**Researcher:** A tryptophan near the C-terminus stands out at this site on a bacterial GIY-YIG nuclease family protein. The binder is a nanobody, numbered sequentially rather than by an antibody scheme.

The target is: MDGGLYLLLLRLDEPEEITVGRLGRFEFPSGYYIYVGRAKRGLYSRAARHRRGSKRPRWHIDYLRERADWVGVEVRFGQDGECELARKVAELPGAEELVPGFGSSDCGCRTHLFYFRKLPWEEM

The starting nanobody is: QVQLQESGGGLVQAGGSLRLSCAASGNISITKHMGWYRQAPGKEREFVAGIMNDIIFYADSVKGRFTISRDNAKNTVYLQMNSLKPEDTAVYYCAAWSSSTRRSYWGQGTQVTVSS

Computed backbone of the complex, before any changes:
């Protein structure tokens, strides 16, 4: 009952090459990243944990968070449907899927991390 | 040709409230993908809040105090700013992306000044 879905909005100022646990080593261009996640319990505690920049990695997103600046978060208390939410993010203008399998090893989604060179309204 | 226009700025005492509005000068929808930014003197422009379809993000510095909302019928987006602090003093800009034109648009900004 205290779980739900969340979306993280992160920003990399410079391109970074990052090793994401056992998933591999990937080039992360500068820009924005939206990550879709779920907490079975403790949604607000999970969001607070992601907000902290320095911590021992537990999830794929932790490797990116170590390098990327925190921009914001949306929490959706009591909701489920992580993959459906990921698909909605994939349909946003400018969304790109750079790292297959990111945060999605236990579901049918290709990835739960989405890259944007610029936010939609920042396009010229 | 098409421009966004912010309104509702002004001078307010700390702890007070203001409501900013963002509207378009042309016939384009601005309520689906839009963001609020602010820039204080001598600082870089920073993200405040944004809407991407049904997803809303807030910067940490304003979360719990500011609320972004929209009125599709009026084609207007709002930023309700409560519990204002002197550090909220800045020029506030709206920006939006229109699917019909596939272009982004920025407003000219509205000054918000919060006195102690």
């Amino acid at each position: 009952m205290d779980g739900g879905l969340y979306l993280l909005l992160l920003r990399l100022d410079e391109p970074e090459e990052i090793t994401v646990g056992r998933l591999g080593r990937f080039e992360f261009p500068s820009g924005y990243y939206i990550y879709v996640g779920r907490a079975k319990r403790g949604l607000y505690s999970r969001a607070a944990r992601h907000r902290r920049g320095s911590k021992r990695p537990r999830w794929h997103i932790d490797y990116l968070r170590e390098r990327a600046d925190w921009v914001g978060v949306e929490v959706r208390f009591g909701q489920d449907g992580e993959c459906e939410l990921a698909r909605k993010v994939a349909e946003l203008p400018g969304a790109e899927e750079l790292v297959p399998g990111f945060g999605s090893s236990d579901c049918g989604c290709r990835t739960h991390l989405f890259y944007f060179r610029k936010l939609p309204w920042e396009e010229m | 040709q098409v421009q966004l226009q912010e309104s509702g700025g002004g001078l307010v005492q700390a702890g007070g409230s203001l409501r900013l509005s963002c509207a378009a000068s042309g016939n384009i929808s601005i309520t689906k993908h839009m963001g609020w930014y602010r820039q204080a003197p001598g600082k870089e422009r920073e993200f405040v809040a944004g809407i991407m379809n049904d997803i809303i993000f807030y910067a940490d510095s304003v979360k719990g105090r500011f609320t972004i909302s929209r009125d599709n019928a009026k084609n207007t987006v709002y930023l309700q700013m409560n519990s204002l602090k002197p550090e909220d003093t800045a020029v506030y800009y709206c920006a939006a992306w229109s699917s019909s034109t596939r272009r982004s648009y920025w407003g000219q900004g509205t000054q918000v000044t919060v006195s102690s």

**Modeller:** The structures are computed, so every effect on binding is a prediction rather than a measurement. That tryptophan, target W121, meets nanobody Y37, M52, A95, W97 and S104. CDR2 runs alongside the target strand carrying V73 and E74, and framework D60 forms a salt bridge with target R51.

**Researcher:** With that nanobody as the baseline, how does D54E plus W97Y compare? In CDR2, D54 makes a backbone hydrogen bond with target R76. In CDR3, W97 rests on target P93, P120 and W121.

**Modeller:** Its predicted affinity closely matches the baseline, which stays. Both new residues keep those contacts, suggesting that a longer acid and a smaller aromatic ring can do the same jobs.

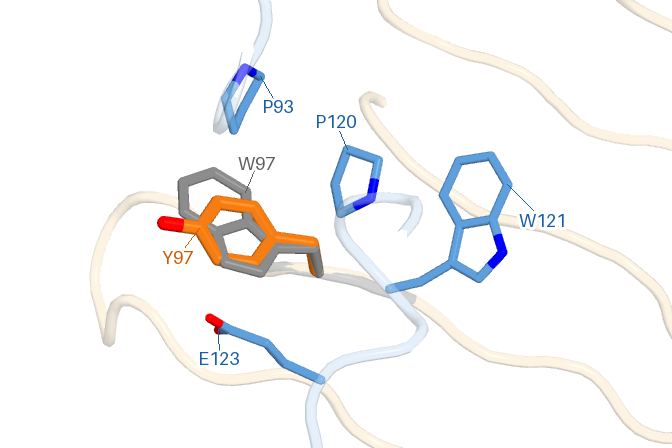
W97Y beside target P93, P120 and W121, with the old side chain gray, the new one orange and target residues blue. Dashes in these pictures mark polar contacts in a single prediction; the text counts only contacts that most of the models share.

**Researcher:** Rate F57L as positive, negative or null for affinity. This CDR2 phenylalanine lies against target L7, L8, L9, I34, G72 and V73.

**Modeller:** Strongly negative, by prediction. Leucine reaches only target L9, and the backbone hydrogen bond between nanobody I56 and target E74 disappears. Leucine is still hydrophobic, but probably cannot cover this patch as a broad ring does.

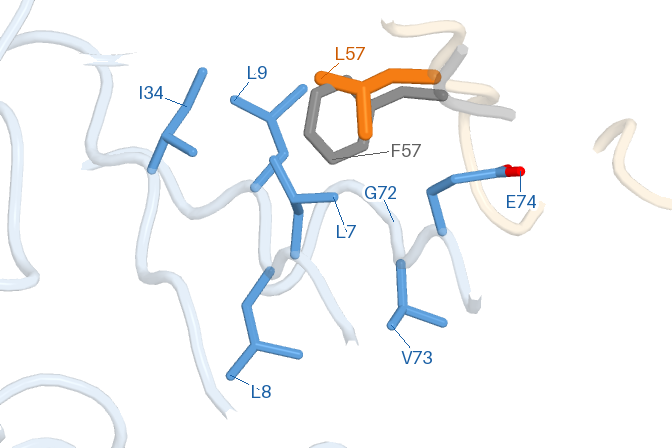
F57L among target L7, L8, L9, I34, G72 and V73.

**Researcher:** Would you expect I30S with T31I to destabilise the complex? Neither CDR1 residue touches the target consistently.

**Modeller:** Yes, it is predicted to be much less stable. The replacements make no lasting contact either, but nanobody M52 loses target I34 and L119, while other contacts form elsewhere. An altered loop shape might be responsible, though the contacts don't establish a cause.

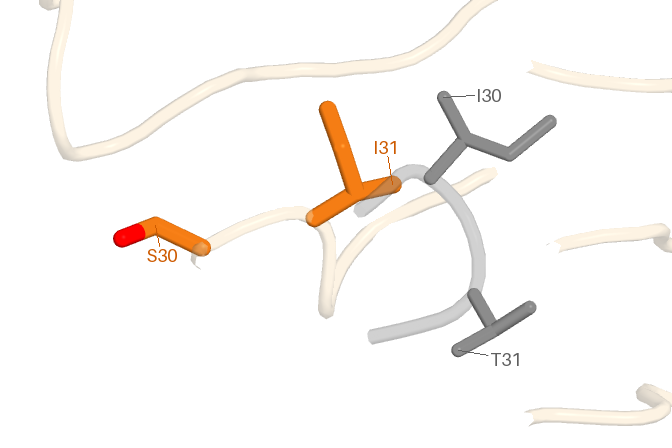
I30S and T31I, with the old binder laid onto the new pose and no target residue near enough to draw.

**Researcher:** Would M34S with A59Q count as affinity-maturing? M34 in CDR1 only grazes target W121, as A59 in CDR2 does target V71.

**Modeller:** No, predicted affinity stays flat, and neither change is kept. Both positions remain marginal to the interface. Gains elsewhere, including a hydrogen bond from nanobody K63 to the target V73 backbone, may offset nanobody S104 losing touch with target W121.

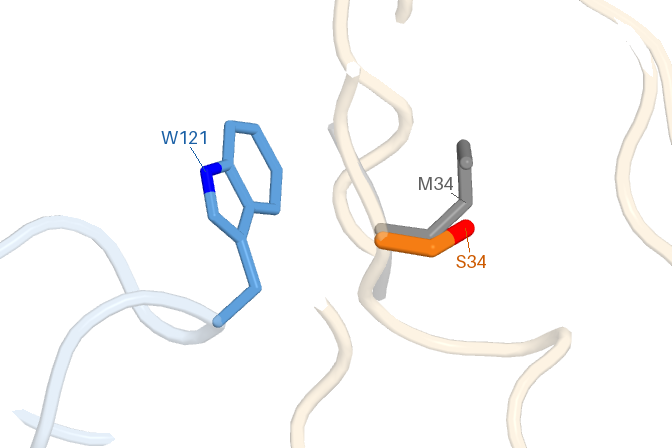
M34S near target W121.

**Researcher:** How does H33Y compare with the baseline? This CDR1 histidine sits against target P93.

**Modeller:** The two are about level in modelled affinity, so histidine stays. Tyrosine keeps target P93 and also reaches P120, but that extra contact apparently adds little.

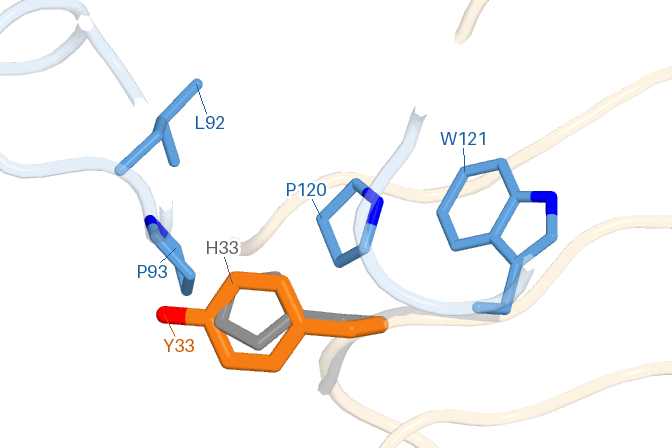
H33Y beside target L92, P93, P120 and W121.

**Researcher:** Is F57D positive, negative or null? It replaces the CDR2 ring covering the target patch around L7, L9 and I34.

**Modeller:** Very negative for predicted affinity. The variant has no reliable placement on the target, so its contacts are unknown. Burying a carboxylate among hydrophobic groups costs it its surrounding water, and aspartate, like leucine, lacks the ring's breadth. Both drawbacks probably matter.

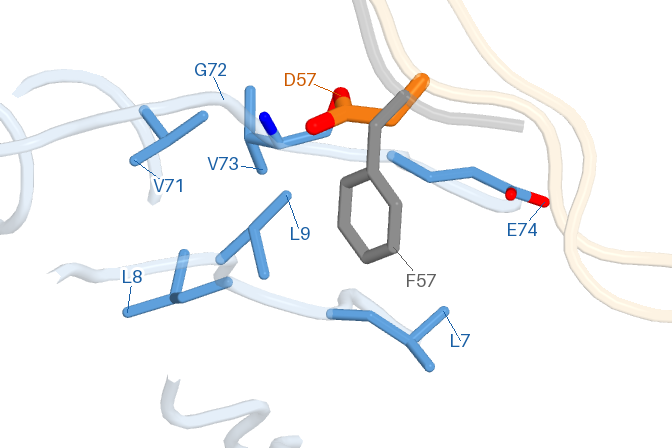
F57D laid onto the earlier design's pose, near target L7, L8, L9, G72 and V73.

**Researcher:** Would S104D destabilise the complex? This CDR3 serine touches target W121 and E123 and hydrogen-bonds to the E123 backbone.

**Modeller:** Yes, a large loss of stability is expected. Aspartate still touches target E123 but loses the hydrogen bond and the W121 contact. It cannot donate a hydrogen bond as serine does, and target E122 and E123 probably repel its charge.

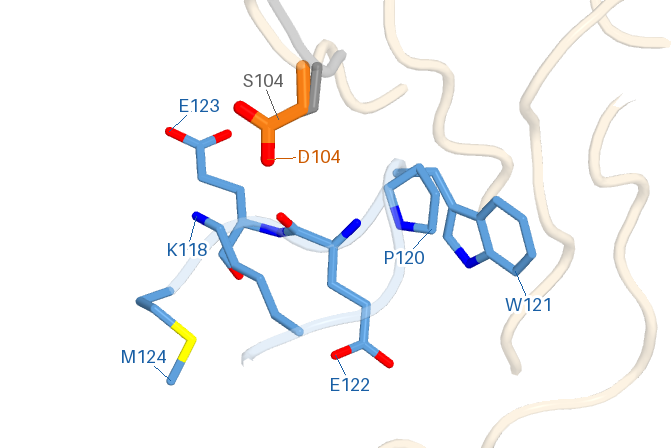
S104D beside target P120, W121, E122 and E123.

**Researcher:** Would G35P with S104Y mature affinity? G35 in CDR1 just brushes target W121, while nanobody S104 meets target W121 and E123.

**Modeller:** No, computed affinity erodes sharply, and no dependable bound arrangement emerges. Proline may distort the nanobody backbone, or tyrosine may crowd the target's C-terminal tail, but their effects cannot be separated here.

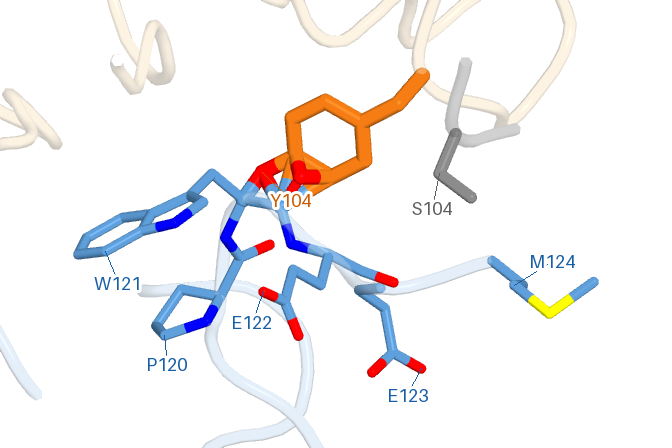
S104Y beside target W121, E122, E123 and M124.

**Researcher:** How does M34I with I56P measure up? Nanobody M34 skims target W121, and I56 in CDR2 makes a backbone hydrogen bond with target E74.

**Modeller:** It falls far short of the baseline in predicted affinity, and its position on the target is uncertain. Proline has no backbone NH to donate, so it could break the pairing with the target strand. M34I may also contribute.

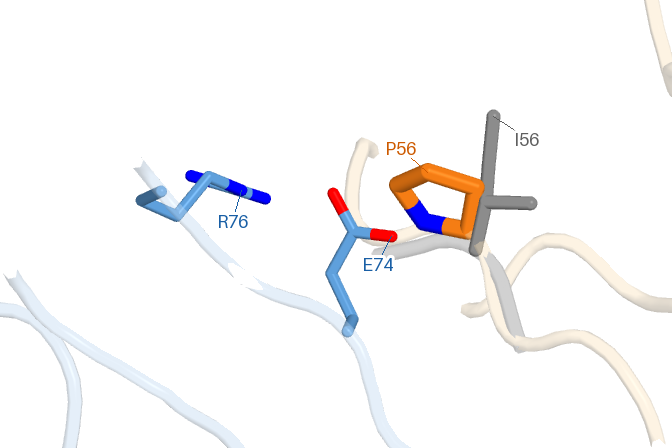
I56P near target E74 and R76.

**Researcher:** How would you rate W97R? That CDR3 tryptophan leans on target P93, P120 and W121.

**Modeller:** Positive for predicted affinity, and it becomes the baseline. Arginine keeps those contacts. Nanobody H33 now reaches target P120, while nanobody K63 and S104 hydrogen-bond to the backbones of target V73 and P120, respectively. The tyrosine variant was level, so arginine's flexibility, or its positive charge near the acidic tail, may be what helps.

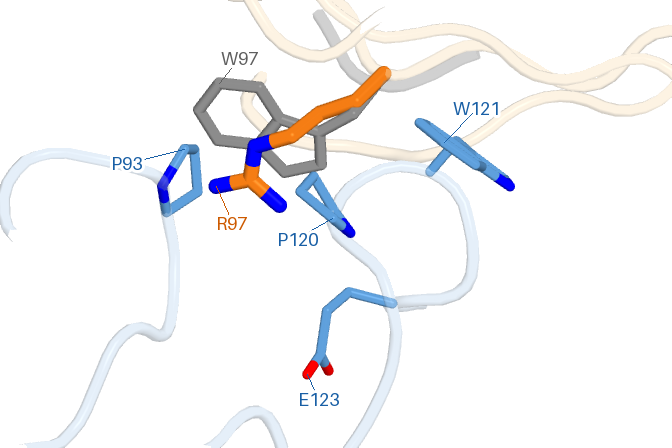
W97R beside target P93, P120, W121 and E123.

**Researcher:** Would adding M34A and I51Y destabilise the complex? Nanobody M34 and I51, the latter in CDR2, each make only glancing contact with target W121.

**Modeller:** No, the complex is predicted to be stabilised, and both changes join W97R in the baseline. The new residues still hardly reach target W121, and nanobody R97 loses its contact with it. The contacts don't explain the gain, and neither change can be credited alone.

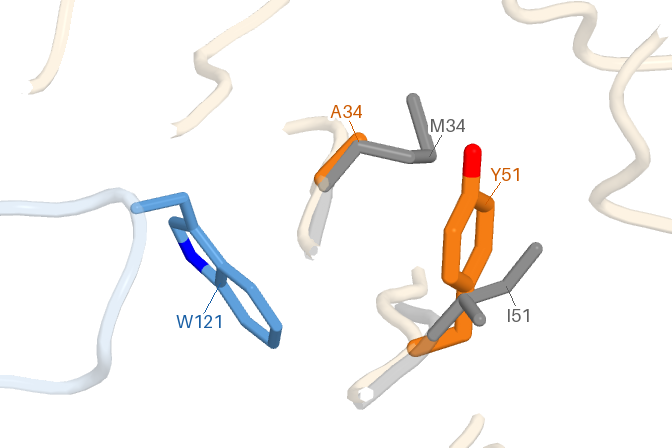
M34A and I51Y near target W121.

**Researcher:** Is M52L an affinity-maturing change? In this baseline, the CDR2 methionine nestles among target I34, L92, P120 and W121.

**Modeller:** No, it erodes predicted affinity. Leucine loses target I34 while keeping the rest, and nanobody K63 loses its hydrogen bond to target V73. Methionine's longer, unbranched chain probably reaches further into this hydrophobic cluster.

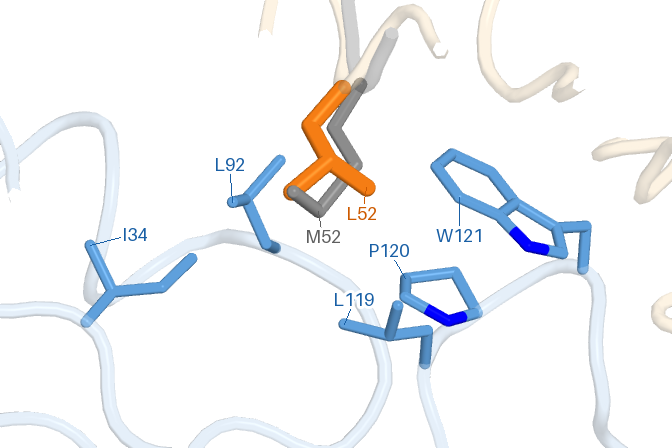
M52L among target I34, L92, L119, P120 and W121.

**Researcher:** How does S104L with Y105R compare? Nanobody S104 now hydrogen-bonds to the target P120 backbone and touches target W121, E122 and E123. Its CDR3 neighbour Y105 has no persistent contact.

**Modeller:** Its expected affinity is far below the baseline, with no trustworthy binding geometry. Leucine removes the hydroxyl and adds bulk, so crowding would fit the earlier variants at 104. Y105R could also be disruptive.

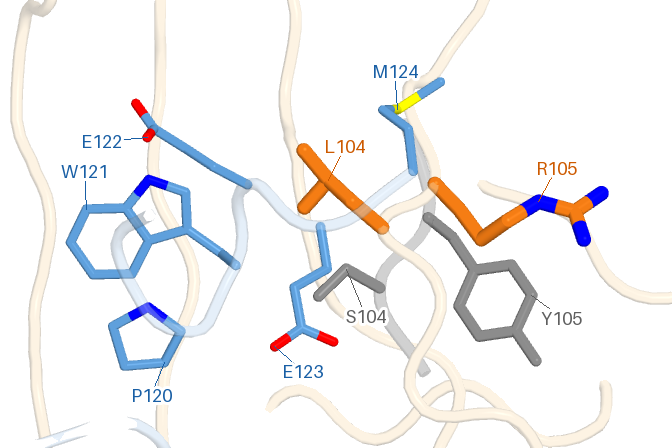
S104L and Y105R laid onto the earlier design's pose, beside target P120 through M124.

**Researcher:** Positive, negative or null for A34G? This CDR1 alanine scarcely meets target W121.

**Modeller:** Negative for computed affinity, so alanine stays. Glycine is just as peripheral. Nanobody H33 loses target P120 and nanobody S104 loses target E123, although nanobody F47 and R97 gain contacts. Since methionine, serine and alanine all appear tolerated here, glycine may leave the backbone too flexible.

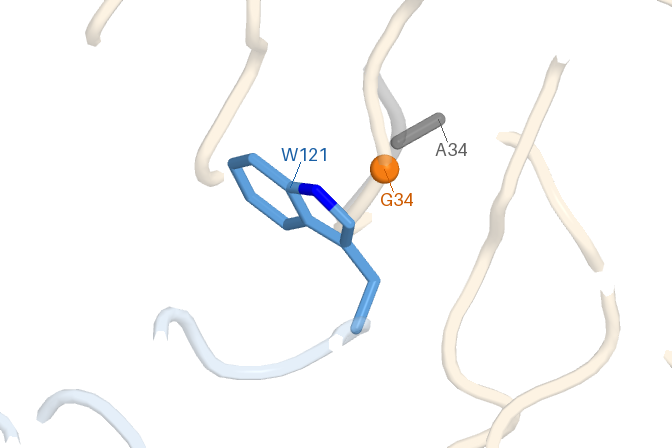
A34G near target W121.

**Researcher:** Would you expect G35D with Y105F to destabilise the complex? Nanobody G35 lies at the fringe of target W121, and nanobody Y105 has no regular partner on the target.

**Modeller:** Yes, severely, according to the prediction, and no convincing bound structure results. Aspartate would put a charge beside the target tryptophan's ring. That seems a likelier cause than losing a hydroxyl at 105, though neither change is isolated.

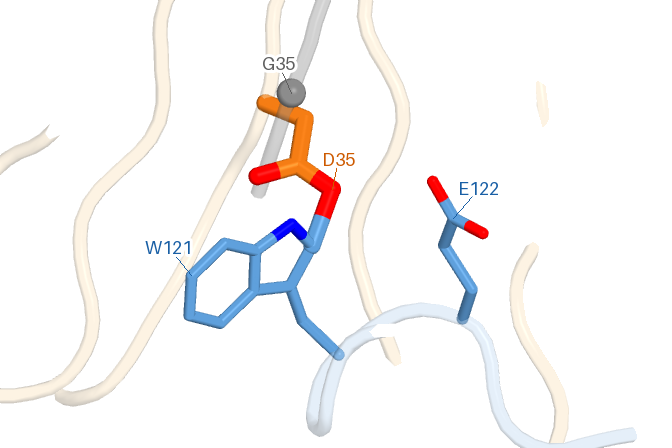
G35D near target W121 and E122.

**Researcher:** Would G35A with S104G mature affinity? Again, nanobody G35 only grazes target W121, while nanobody S104 bonds to the target P120 backbone and touches W121 through E123.

**Modeller:** Yes, predicted affinity improves, and both changes are kept. Nanobody A35 sits against target W121, and nanobody G104 makes a backbone-to-backbone hydrogen bond with target E123. Nanobody R97 now bonds to the target P120 backbone, though nanobody Y37 loses target E122 and F57 loses target G72. The added methyl may fill a small gap while glycine lets the backbones pair, but their separate contributions are unknown.

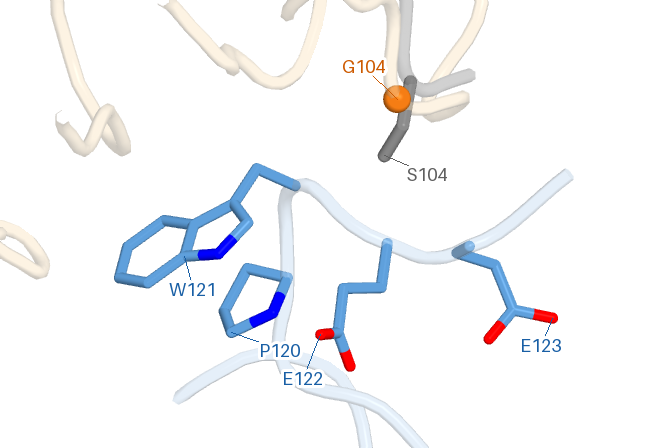
S104G beside target P120, W121, E122 and E123.

**Researcher:** Which design is best overall?

**Modeller:** The one carrying M34A, G35A, I51Y, W97R and S104G. It is predicted to bind far better than the starting nanobody, and its interface is modelled with confidence.

Its sequence is: QVQLQESGGGLVQAGGSLRLSCAASGNISITKHAAWYRQAPGKEREFVAGYMNDIIFYADSVKGRFTISRDNAKNTVYLQMNSLKPEDTAVYYCAARSSSTRRGYWGQGTQVTVSS

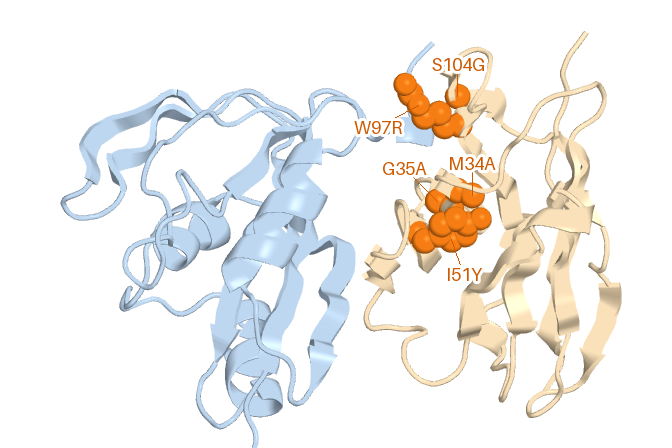
The whole final complex, with the target pale blue, the binder pale orange and side chains that differ from the start as orange spheres.

**Researcher:** What does this target want from a binder?

**Modeller:** The predictions favour close hydrophobic packing supported by backbone hydrogen bonds. In CDR2, that means a broad ring at 57 over target L7, L9 and I34, and a long, flexible methionine at 52 reaching between target I34 and W121. The backbone at nanobody 54, 56 and 58 bonds to the target strand. Salt bridges from nanobody D54 and D60 to target K88 and R51 flank it, though their value is not isolated.

Around target W121, they favour a small alanine at nanobody 35 alongside Y37 and A95, arginine at 97 against target P93 and P120, and glycine or serine at 104 beside the acidic tail. Nanobody A34 and Y51 are favoured as a pair despite minimal contact.

They argue against acids at nanobody 57 or 104, leucine at 52 or 57, and glycine at 34. Less certainly, because the changes come in pairs, they also disfavour bulk at 104, proline at 35 or 56, aspartate at 35, and altering CDR1 at 30 and 31.